The hard part of this site is that it is greasy and charged at once. The target shows an open strand surface crowded with aromatic rings, which reward flat, nonpolar partners, but the loops around it carry lysines and an aspartate that need polar or charged company. A binder has to cover the rings without burying a charge unpaired.

The target is a CSD domain-containing protein from Kutzneria. Cold-shock domains typically use this kind of aromatic face to hold single-stranded nucleic acids. The binder is an 84-residue helical minibinder. Nothing here was measured: the structures are predictions, and each change in binding is a model's judgement of those predicted interfaces.

Target sequence: MAEGTVTWWHGGKGYGFVCPDGGGPDLTVYFTQLRDGLTKLVQGDRVSYELVTTSKGPLVVNVRTAVDHERK

Starting binder sequence: SDEEEFKRMLGSEEKARNFLLQMYIIFGGEPSPKEFAKELVKILGKKHAIILASVLSKKYGKVTSEEEAIEVLAKVTEEILKEQ

Predicted starting complex, target first:
């Protein structure tokens, strides 16, 4: 389980980018991986997600709104 | 504009290459680079596809058409997969 911040989202095309909290390059998120009733993201949103290791690199799956970690 | 925002989000050739690889993985990592490029252009739309290809094609010349964008995107995808 990892967390990051949405840096950009295109609602009409259903994809965007997330900046991982742990560093590294931005990750691409596709709308088919949004969970818990999410249908889109908004720039600046905090999200949680899972990384699946593939032979060609990581894949972002199961994207959810992050809980209130910033308030702690 | 939508196009200018997308260009700004790509930012650099390195970020654009990372985006291209990530989309390939999202597509299952199985299609040929040419098949992937055609599908990616359908998702991005003509204008965004040309922008992405232009960012990636600094050494391939000017990209002004959907057809040229498909060719560049396919070629760069092939290069990235070899570099793994």
């Amino acid at each position: 389980m990892a967390e990051g911040t949405v840096t950009w989202w295109h609602g009409g095309k259903g994809y965007g980018f997330v900046c991982p909290d742990g560093g590294g390059p931005d990750l691409t998120v596709y709308f088919t991986q949004l969970r818990d009733g999410l249908t889109k993201l908004v720039q600046g949103d905090r999200v949680s997600y899972e990384l699946v290791t593939t032979s060609k690199g990581p894949l972002v799956v199961n994207v959810r709104t992050a809980v209130d970690h910033e308030r702690k | 504009s939508d196009e200018e925002e997308f260009k700004r989000m790509l930012g650099s050739e390195e970020k654009a290459r990372n985006f291209l690889l990530q989309m390939y993985i999202i597509f299952g990592g199985e299609p040929s680079p040419k098949e992937f490029a055609k599908e990616l252009v359908k998702i991005l739309g003509k204008k965004h596809a040309i922008i992405l290809a232009s960012v990636l094609s600094k050494k391939y010349g000017k990209v002004t058409s959907e057809e040229e964008a498909i060719e560049v995107l396919a070629k760069v995808t092939e290069e990235i997969l070899k570099e793994q």

On the target, the strands supply Trp8, His10, Tyr15, Phe17, Thr28, Tyr30 and Leu59, and the loops add Lys13, Asp26 and Lys56. In the starting model, binder helix 1 covered Trp8 with Glu5, Phe6 and Met9, while Asp2 hydrogen-bonded to His10. Helix 2 ran over the middle of the site, with Phe19 against Tyr15, Phe17 and Thr28, and Ile26 against Thr28, Tyr30 and Leu59. Helix 3 added Ile43 on Tyr30 and Leu44 on Tyr15. Each step below is compared with the reference, meaning the best design so far.

**Step 1: Asp2Gln and Ile25Leu**

Asp2Gln, at the start of binder helix 1, was combined with Ile25Leu, in helix 2. The pair was predicted to be tolerated, about level with the reference, which stayed unchanged. Asp2 had hydrogen-bonded to target His10; Gln2 only grazed His10 and Trp8. Residue 25 kept its contact with target Lys56 and Gly57 but lost Leu59. Elsewhere, binder Leu44 lost its backbone hydrogen bond to Lys13, and His48 moved from Lys13 to His10. An acid probably suits a histidine better than a neutral amide does, but with two mutations together this step could not show whether one offset the other.

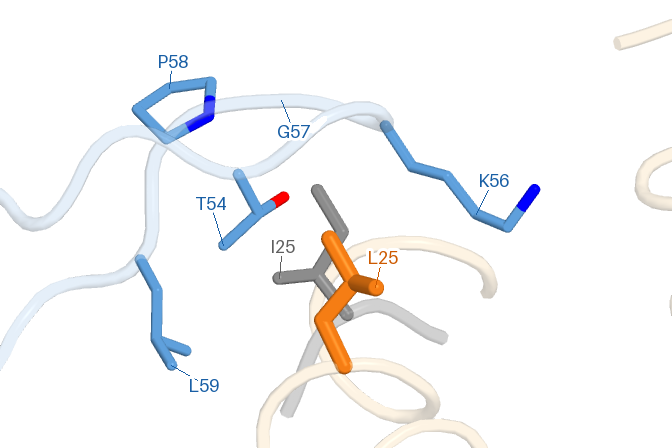
Ile25Leu in close-up, with the old side chain in gray, the new one in orange and target residues Thr54, Lys56, Gly57, Pro58 and Leu59 in blue. Each close-up shows one of several predicted models, with close polar atoms joined by dashes; the description keeps to bonds found in a majority of the models.

**Step 2: Ile25Tyr**

Here Ile25Tyr was made alone, at the same helix 2 position. By the score it was neither superior nor inferior to the reference, so it was not kept. Tyr25 still lay against target Lys56 and Leu59 but no longer against Gly57. Nearby, binder Phe27 picked up Tyr30 while Ile26 lost Thr28. A tyrosine can be nonpolar towards the leucine and still sit beside a lysine, which may be why the swap cost nothing in the prediction.

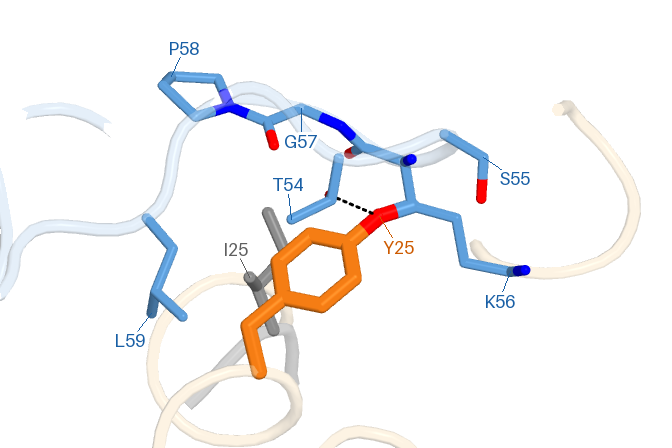
Ile25Tyr in close-up, with target residues Thr54, Ser55, Lys56, Gly57, Pro58 and Leu59.

**Step 3: Ile25Leu**

Ile25Leu was then tried without any partner. It was predicted to stabilize the complex, a plain gain, and became the new reference. The residue's own contacts narrowed, from target Lys56, Gly57 and Leu59 to Leu59 alone. The additions came from its neighbors: binder Leu21 reached Lys56, Phe27 reached Tyr30, and His48 hydrogen-bonded to Tyr15, although Ile26 lost Thr28. Leucine is as greasy as isoleucine but differently branched, and that may have let the helix settle better. Since this mutation was only neutral alongside Asp2Gln, the glutamine is a reasonable suspect for the difference.

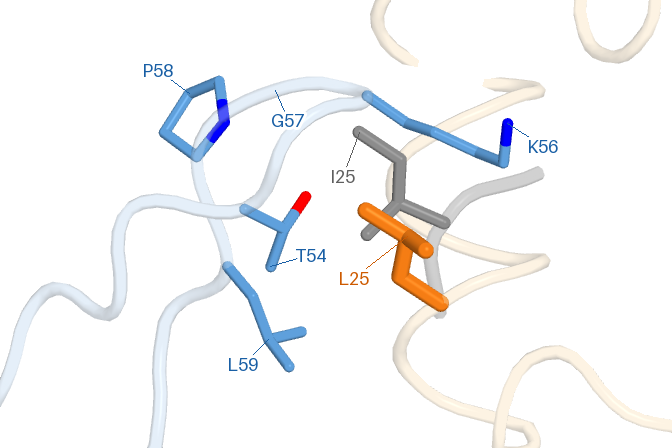
Ile25Leu in close-up, with target residues Thr54, Lys56, Gly57, Pro58 and Leu59.

**Step 4: Met9Gln, Gln22His and Lys46Glu**

Three mutations came together: Met9Gln in helix 1, Gln22His in helix 2 and Lys46Glu in helix 4. The set was predicted to be advantageous, clearly superior to the reference, and all three were carried forward. Met9 had covered target Thr7, Trp8 and Phe17, whereas Gln9 kept only Trp8. Gln22 already hydrogen-bonded to Thr28, including its backbone; His22 kept those bonds and also lay against Leu27. Residue 46 had no steady target contact before or after. Binder Asp2 now packed against His10, and Lys15 formed a salt bridge with Asp26. Histidine can hydrogen-bond and offer a flat ring at once, which fits its place here, but the gain belongs to the set and cannot be divided.

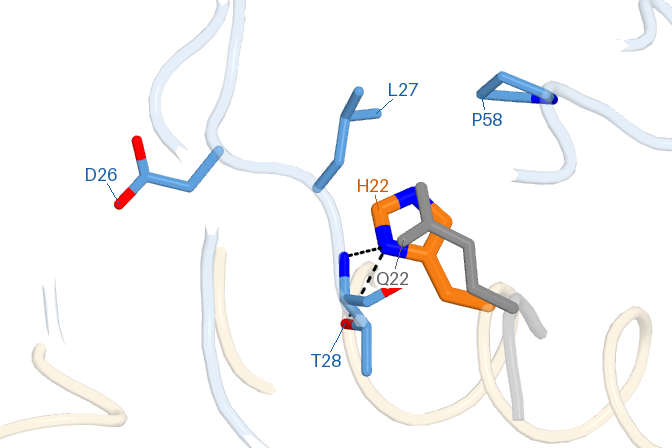
Gln22His in close-up, with target residues Asp26, Leu27, Thr28 and Pro58.

**Step 5: Lys15Arg and Pro31Ser**

Lys15Arg, in helix 2, was joined by Pro31Ser, in a binder loop. Together they brought another plain predicted gain, and the double mutant became the reference. Lys15 had paired with target Asp26 and also rested on Phe17. Arg15 held the salt bridge but gave up the phenylalanine. Residue 31 touched nothing on the target in either form. Arginine keeps the positive charge that Asp26 calls for, so the swap was at least compatible with the site; how much the serine contributed is unknown.

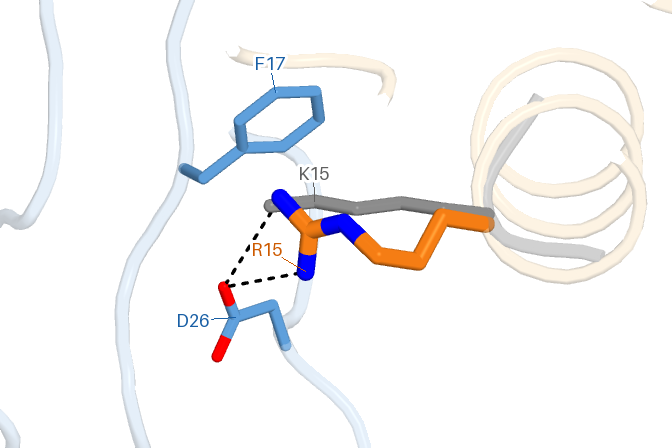
Lys15Arg in close-up, with target residues Phe17 and Asp26.

**Step 6: Asn18Phe, His22Tyr and Met23His**

This step changed three helix 2 residues: Asn18Phe, His22Tyr and Met23His. The combination was predicted to be severely damaging, and the reference stood. The model could no longer place the binder reliably, so there are no new contacts to compare. In the reference, Asn18 only skimmed target Pro25 and Thr28, His22 packed on Leu27 and Thr28 and hydrogen-bonded to the latter, and Met23 lay on Thr28 and Tyr30. Added bulk at 18 and 22, along with a more polar side chain at 23, probably disturbed a close fit, but no single mutation can be blamed.

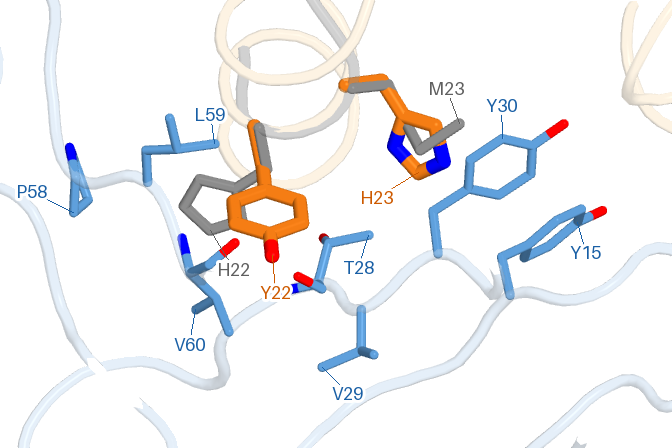
His22Tyr and Met23His, with the variant laid onto the earlier design's pose, and target residues Tyr15, Thr28, Val29, Tyr30, Pro58, Leu59 and Val60.

**Step 7: Lys7Ala**

Lys7Ala removed a charged side chain from helix 1. The score barely distinguished it from the reference, and it was not carried forward. Neither Lys7 nor Ala7 had a steady contact with the target. A residue facing away from the interface would be expected to matter little to predicted binding, and this one behaved that way.

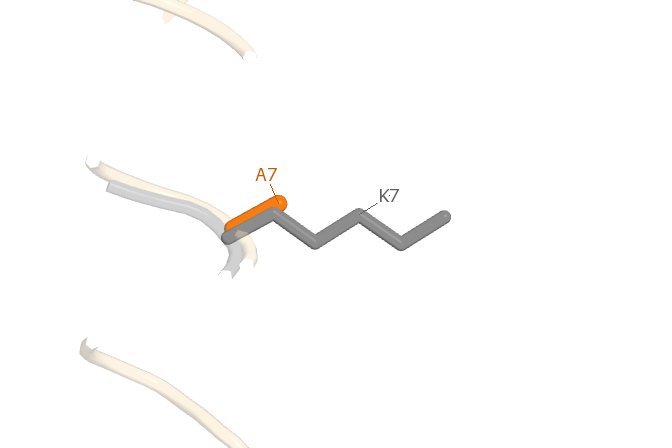
Lys7Ala in close-up, with no target residue near enough to be drawn.

**Step 8: Ile26Val and Ile43Tyr**

Ile26Val, in helix 2, was paired with Ile43Tyr, in helix 3. The pair was predicted to destabilize the complex badly, so the reference was retained. Ile26 had packed on target Tyr30 and Leu59, and Ile43 on Tyr30. With both changed, the binder had no dependable predicted position. Valine is a little smaller than isoleucine, and tyrosine is much larger and carries a hydroxyl. The tyrosine looks like the more disruptive of the two, though the step did not separate them.

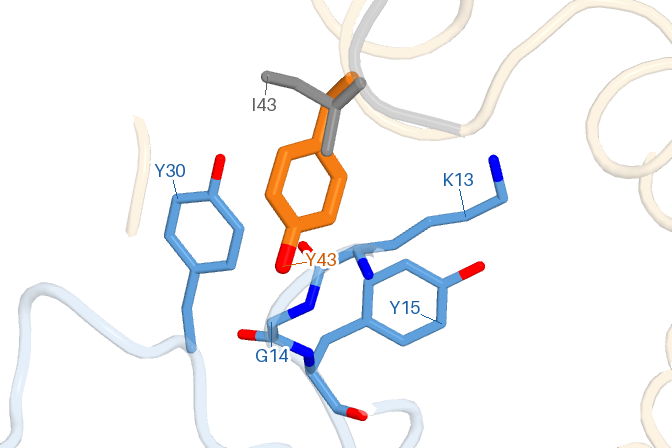
Ile43Tyr, with the variant laid onto the earlier design's pose, and target residues Lys13, Gly14, Tyr15 and Tyr30.

**Step 9: Arg15Tyr and Tyr24Met**

Two more helix 2 residues changed: Arg15Tyr and Tyr24Met. A large predicted loss followed, and neither was kept. Arg15 had held the salt bridge to target Asp26, while Tyr24 made only slight contact with Lys56. Again the model gave no trustworthy placement for the variant. Tyrosine has no positive charge to offer Asp26, which is the likelier source of trouble, but Tyr24Met was never tested alone.

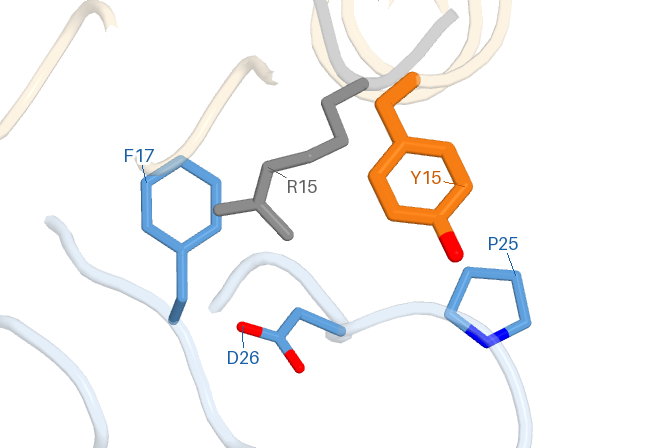
Arg15Tyr in close-up, with target residues Phe17, Pro25 and Asp26.

**Step 10: Glu5His**

Glu5His replaced an acid in helix 1 with a histidine. It was far inferior to the reference by the score and was dropped. The direct contact survived, since both Glu5 and His5 lay against target Trp8. The losses were elsewhere: binder Asp2 no longer packed on His10, and the backbone of Gly29 lost its hydrogen bond to Lys56. Losing the negative charge may have mattered, but these contacts do not fully explain so large a drop.

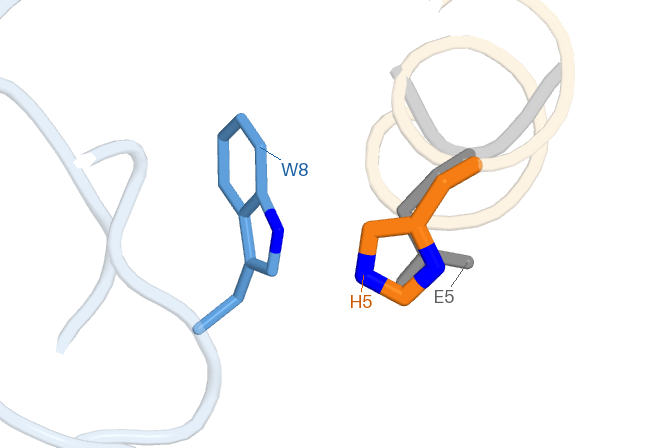
Glu5His in close-up, with target residue Trp8.

**Step 11: Leu44Trp**

Leu44Trp put the largest natural side chain into helix 3. The mutation was predicted to be highly damaging, and the reference did not change. Leu44 had packed on target Tyr15 while its backbone hydrogen-bonded to Lys13. With Trp44 the predicted binding position was no longer reliable. The simplest inference is size: an indole probably needs more room than there is beside Tyr15.

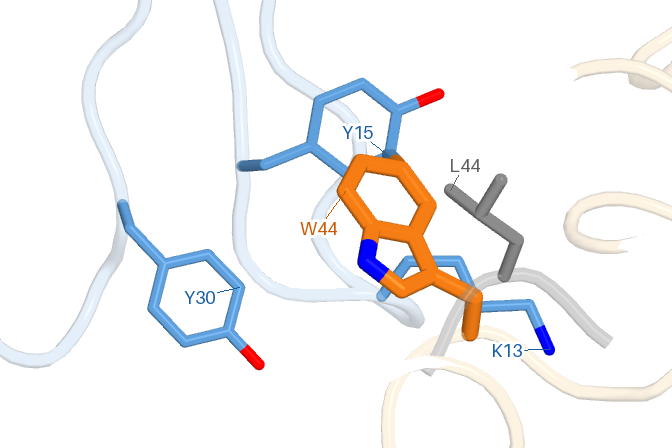
Leu44Trp in close-up, with target residues Lys13, Tyr15 and Tyr30.

**Step 12: Gln84Ala**

Gln84Ala shortened the binder's last residue. It was predicted to destabilize the complex, a plain loss rather than a collapse, and was not adopted. Both Gln84 and Ala84 touched target Lys56, and binder Leu25 even gained Leu59. The contact list therefore does not account for the result. Alanine does lack the polar amide that glutamine can offer near a lysine, and that may be part of it.

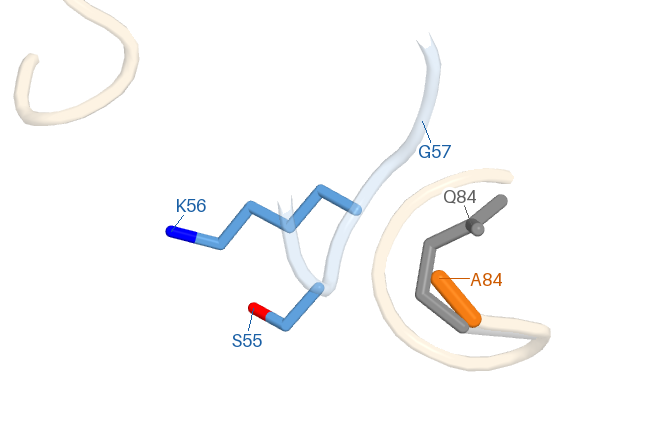
Gln84Ala in close-up, with target residues Ser55, Lys56 and Gly57.

**Step 13: Phe6Tyr**

Phe6Tyr added a single hydroxyl to a helix 1 ring. The outcome was a plain predicted loss, and phenylalanine stayed in the reference. Tyr6 still packed on target Trp8 and Tyr15, just as Phe6 had, but binder Asp2 lost its packing on His10. The ring was preserved, so the likely cost is the polar hydroxyl placed in a mostly aromatic setting.

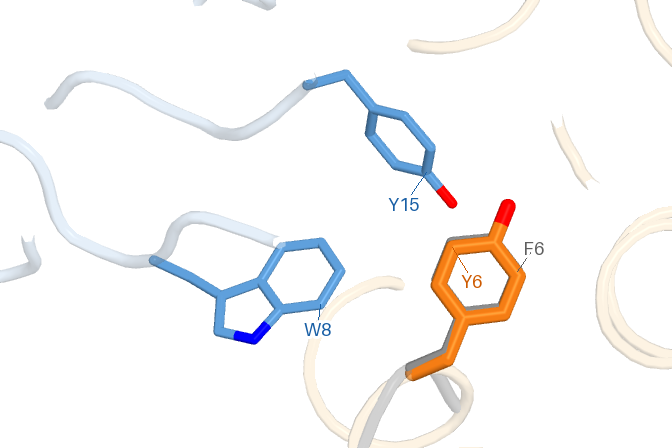
Phe6Tyr in close-up, with target residues Trp8 and Tyr15.

**Step 14: Phe27Leu**

Phe27Leu exchanged an aromatic ring for a smaller nonpolar side chain near the end of helix 2. It was predicted to be advantageous, plainly superior by the score, and became the new reference. Both side chains packed on target Tyr30, and no other contact changed, so the contacts do not show where the gain arose. Leucine may simply fit against the tyrosine with less crowding.

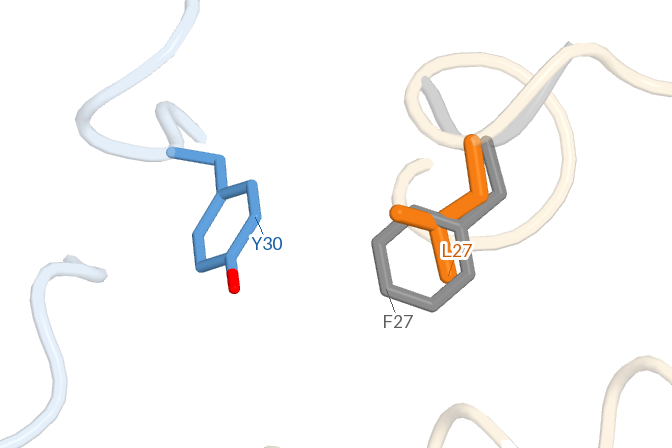
Phe27Leu in close-up, with target residue Tyr30.

**Step 15: His48Glu**

His48Glu introduced a negative charge in helix 4, close to a target lysine. Even so, it was predicted to be damaging, by a plain margin, and the reference kept its histidine. His48 had packed on target Lys13 and hydrogen-bonded to Tyr15. Glu48 formed a salt bridge with Lys13 and a hydrogen bond to His10, but lost Tyr15. Around it, binder Asp2 lost its hydrogen bond to His10, Arg15 its packing on Asp26, and Ile43 its packing on Tyr15, while Glu5 gained Trp8. The new charge pair apparently did not repay those losses.

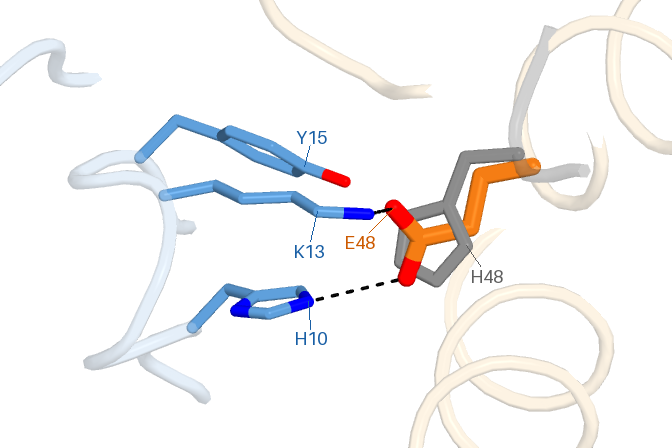
His48Glu in close-up, with target residues His10, Lys13 and Tyr15.

**Step 16: Glu5Asp, Leu27Ala and Ile43Ala**

Three side chains were trimmed together: Glu5Asp in helix 1, Leu27Ala in helix 2 and Ile43Ala in helix 3. A large predicted loss resulted, and none was carried forward. Asp5 and Ala27 had no steady target contact, where Glu5 had brushed Trp8 and Leu27 had packed on Tyr30. Ile43 had covered Tyr15 and Tyr30; Ala43 only grazed Lys13 and Tyr30. Less nonpolar surface against the tyrosines is the natural explanation, though the shares of the three mutations are unknown.

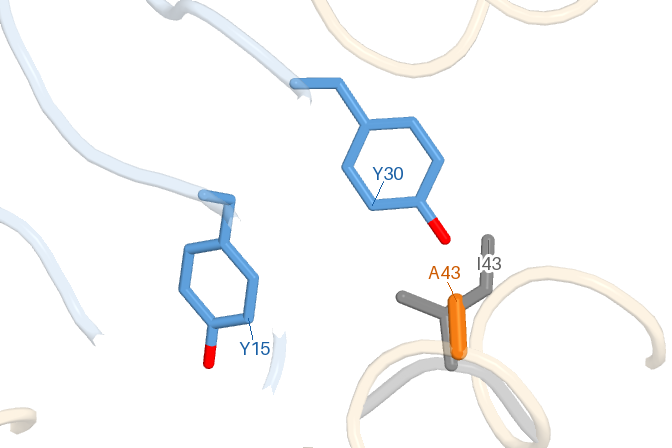
Ile43Ala in close-up, with target residues Tyr15 and Tyr30.

**Where it ended up**

The best design overall was the reference set at step 14. It differs from the start by Met9Gln, Lys15Arg, Gln22His, Ile25Leu, Phe27Leu, Pro31Ser and Lys46Glu, and is predicted to bind far better than the starting design. Whether it binds in reality is unknown.

Final binder sequence: SDEEEFKRQLGSEERARNFLLHMYLILGGESSPKEFAKELVKILGEKHAIILASVLSKKYGKVTSEEEAIEVLAKVTEEILKEQ

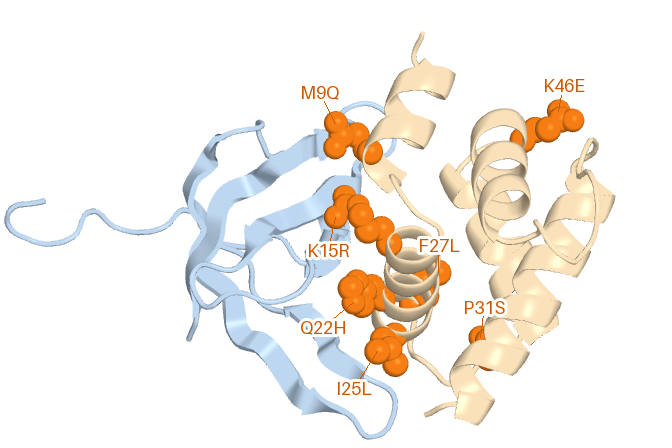
The whole final complex, with the target in pale blue, the binder in pale orange and the side chains that differ from the start as orange spheres.

**What this target wants from a binder**

The predictions favor a nonpolar core over the target's aromatic strands. Binder Phe6 serves Trp8 and Tyr15, and was better without a hydroxyl. Leu44 serves Tyr15, where tryptophan failed. Leucine was favored at 25, beside Lys56, Gly57 and Leu59, and at 27, on Tyr30. Phe19, Met23, Ile26 and Ile43 complete that surface. Phe19 was never varied, and the other three were changed only in combinations that failed, so keeping them is prudent rather than proven.

Around this core, polar groups should match their neighbors. A positive side chain at 15 suits Asp26, with arginine present in the best design. His22 suits Thr28, and His48 suits Lys13 and Tyr15 better than glutamate did. Asp2 suits His10, though the evidence against glutamine is indirect. Glu5 and Gln84 are also worth keeping, even though their contacts do not fully explain why. The backbone hydrogen bonds from Gly29 to Lys56 and from Leu44 to Lys13 deserve protection too.

What the predictions disfavor is oversized side chains in the packed center, trimming the residues that cover Tyr15 and Tyr30, and adding a charge pair at the expense of contacts already in place. Positions that do not touch the target, such as Lys7, appear freer to change.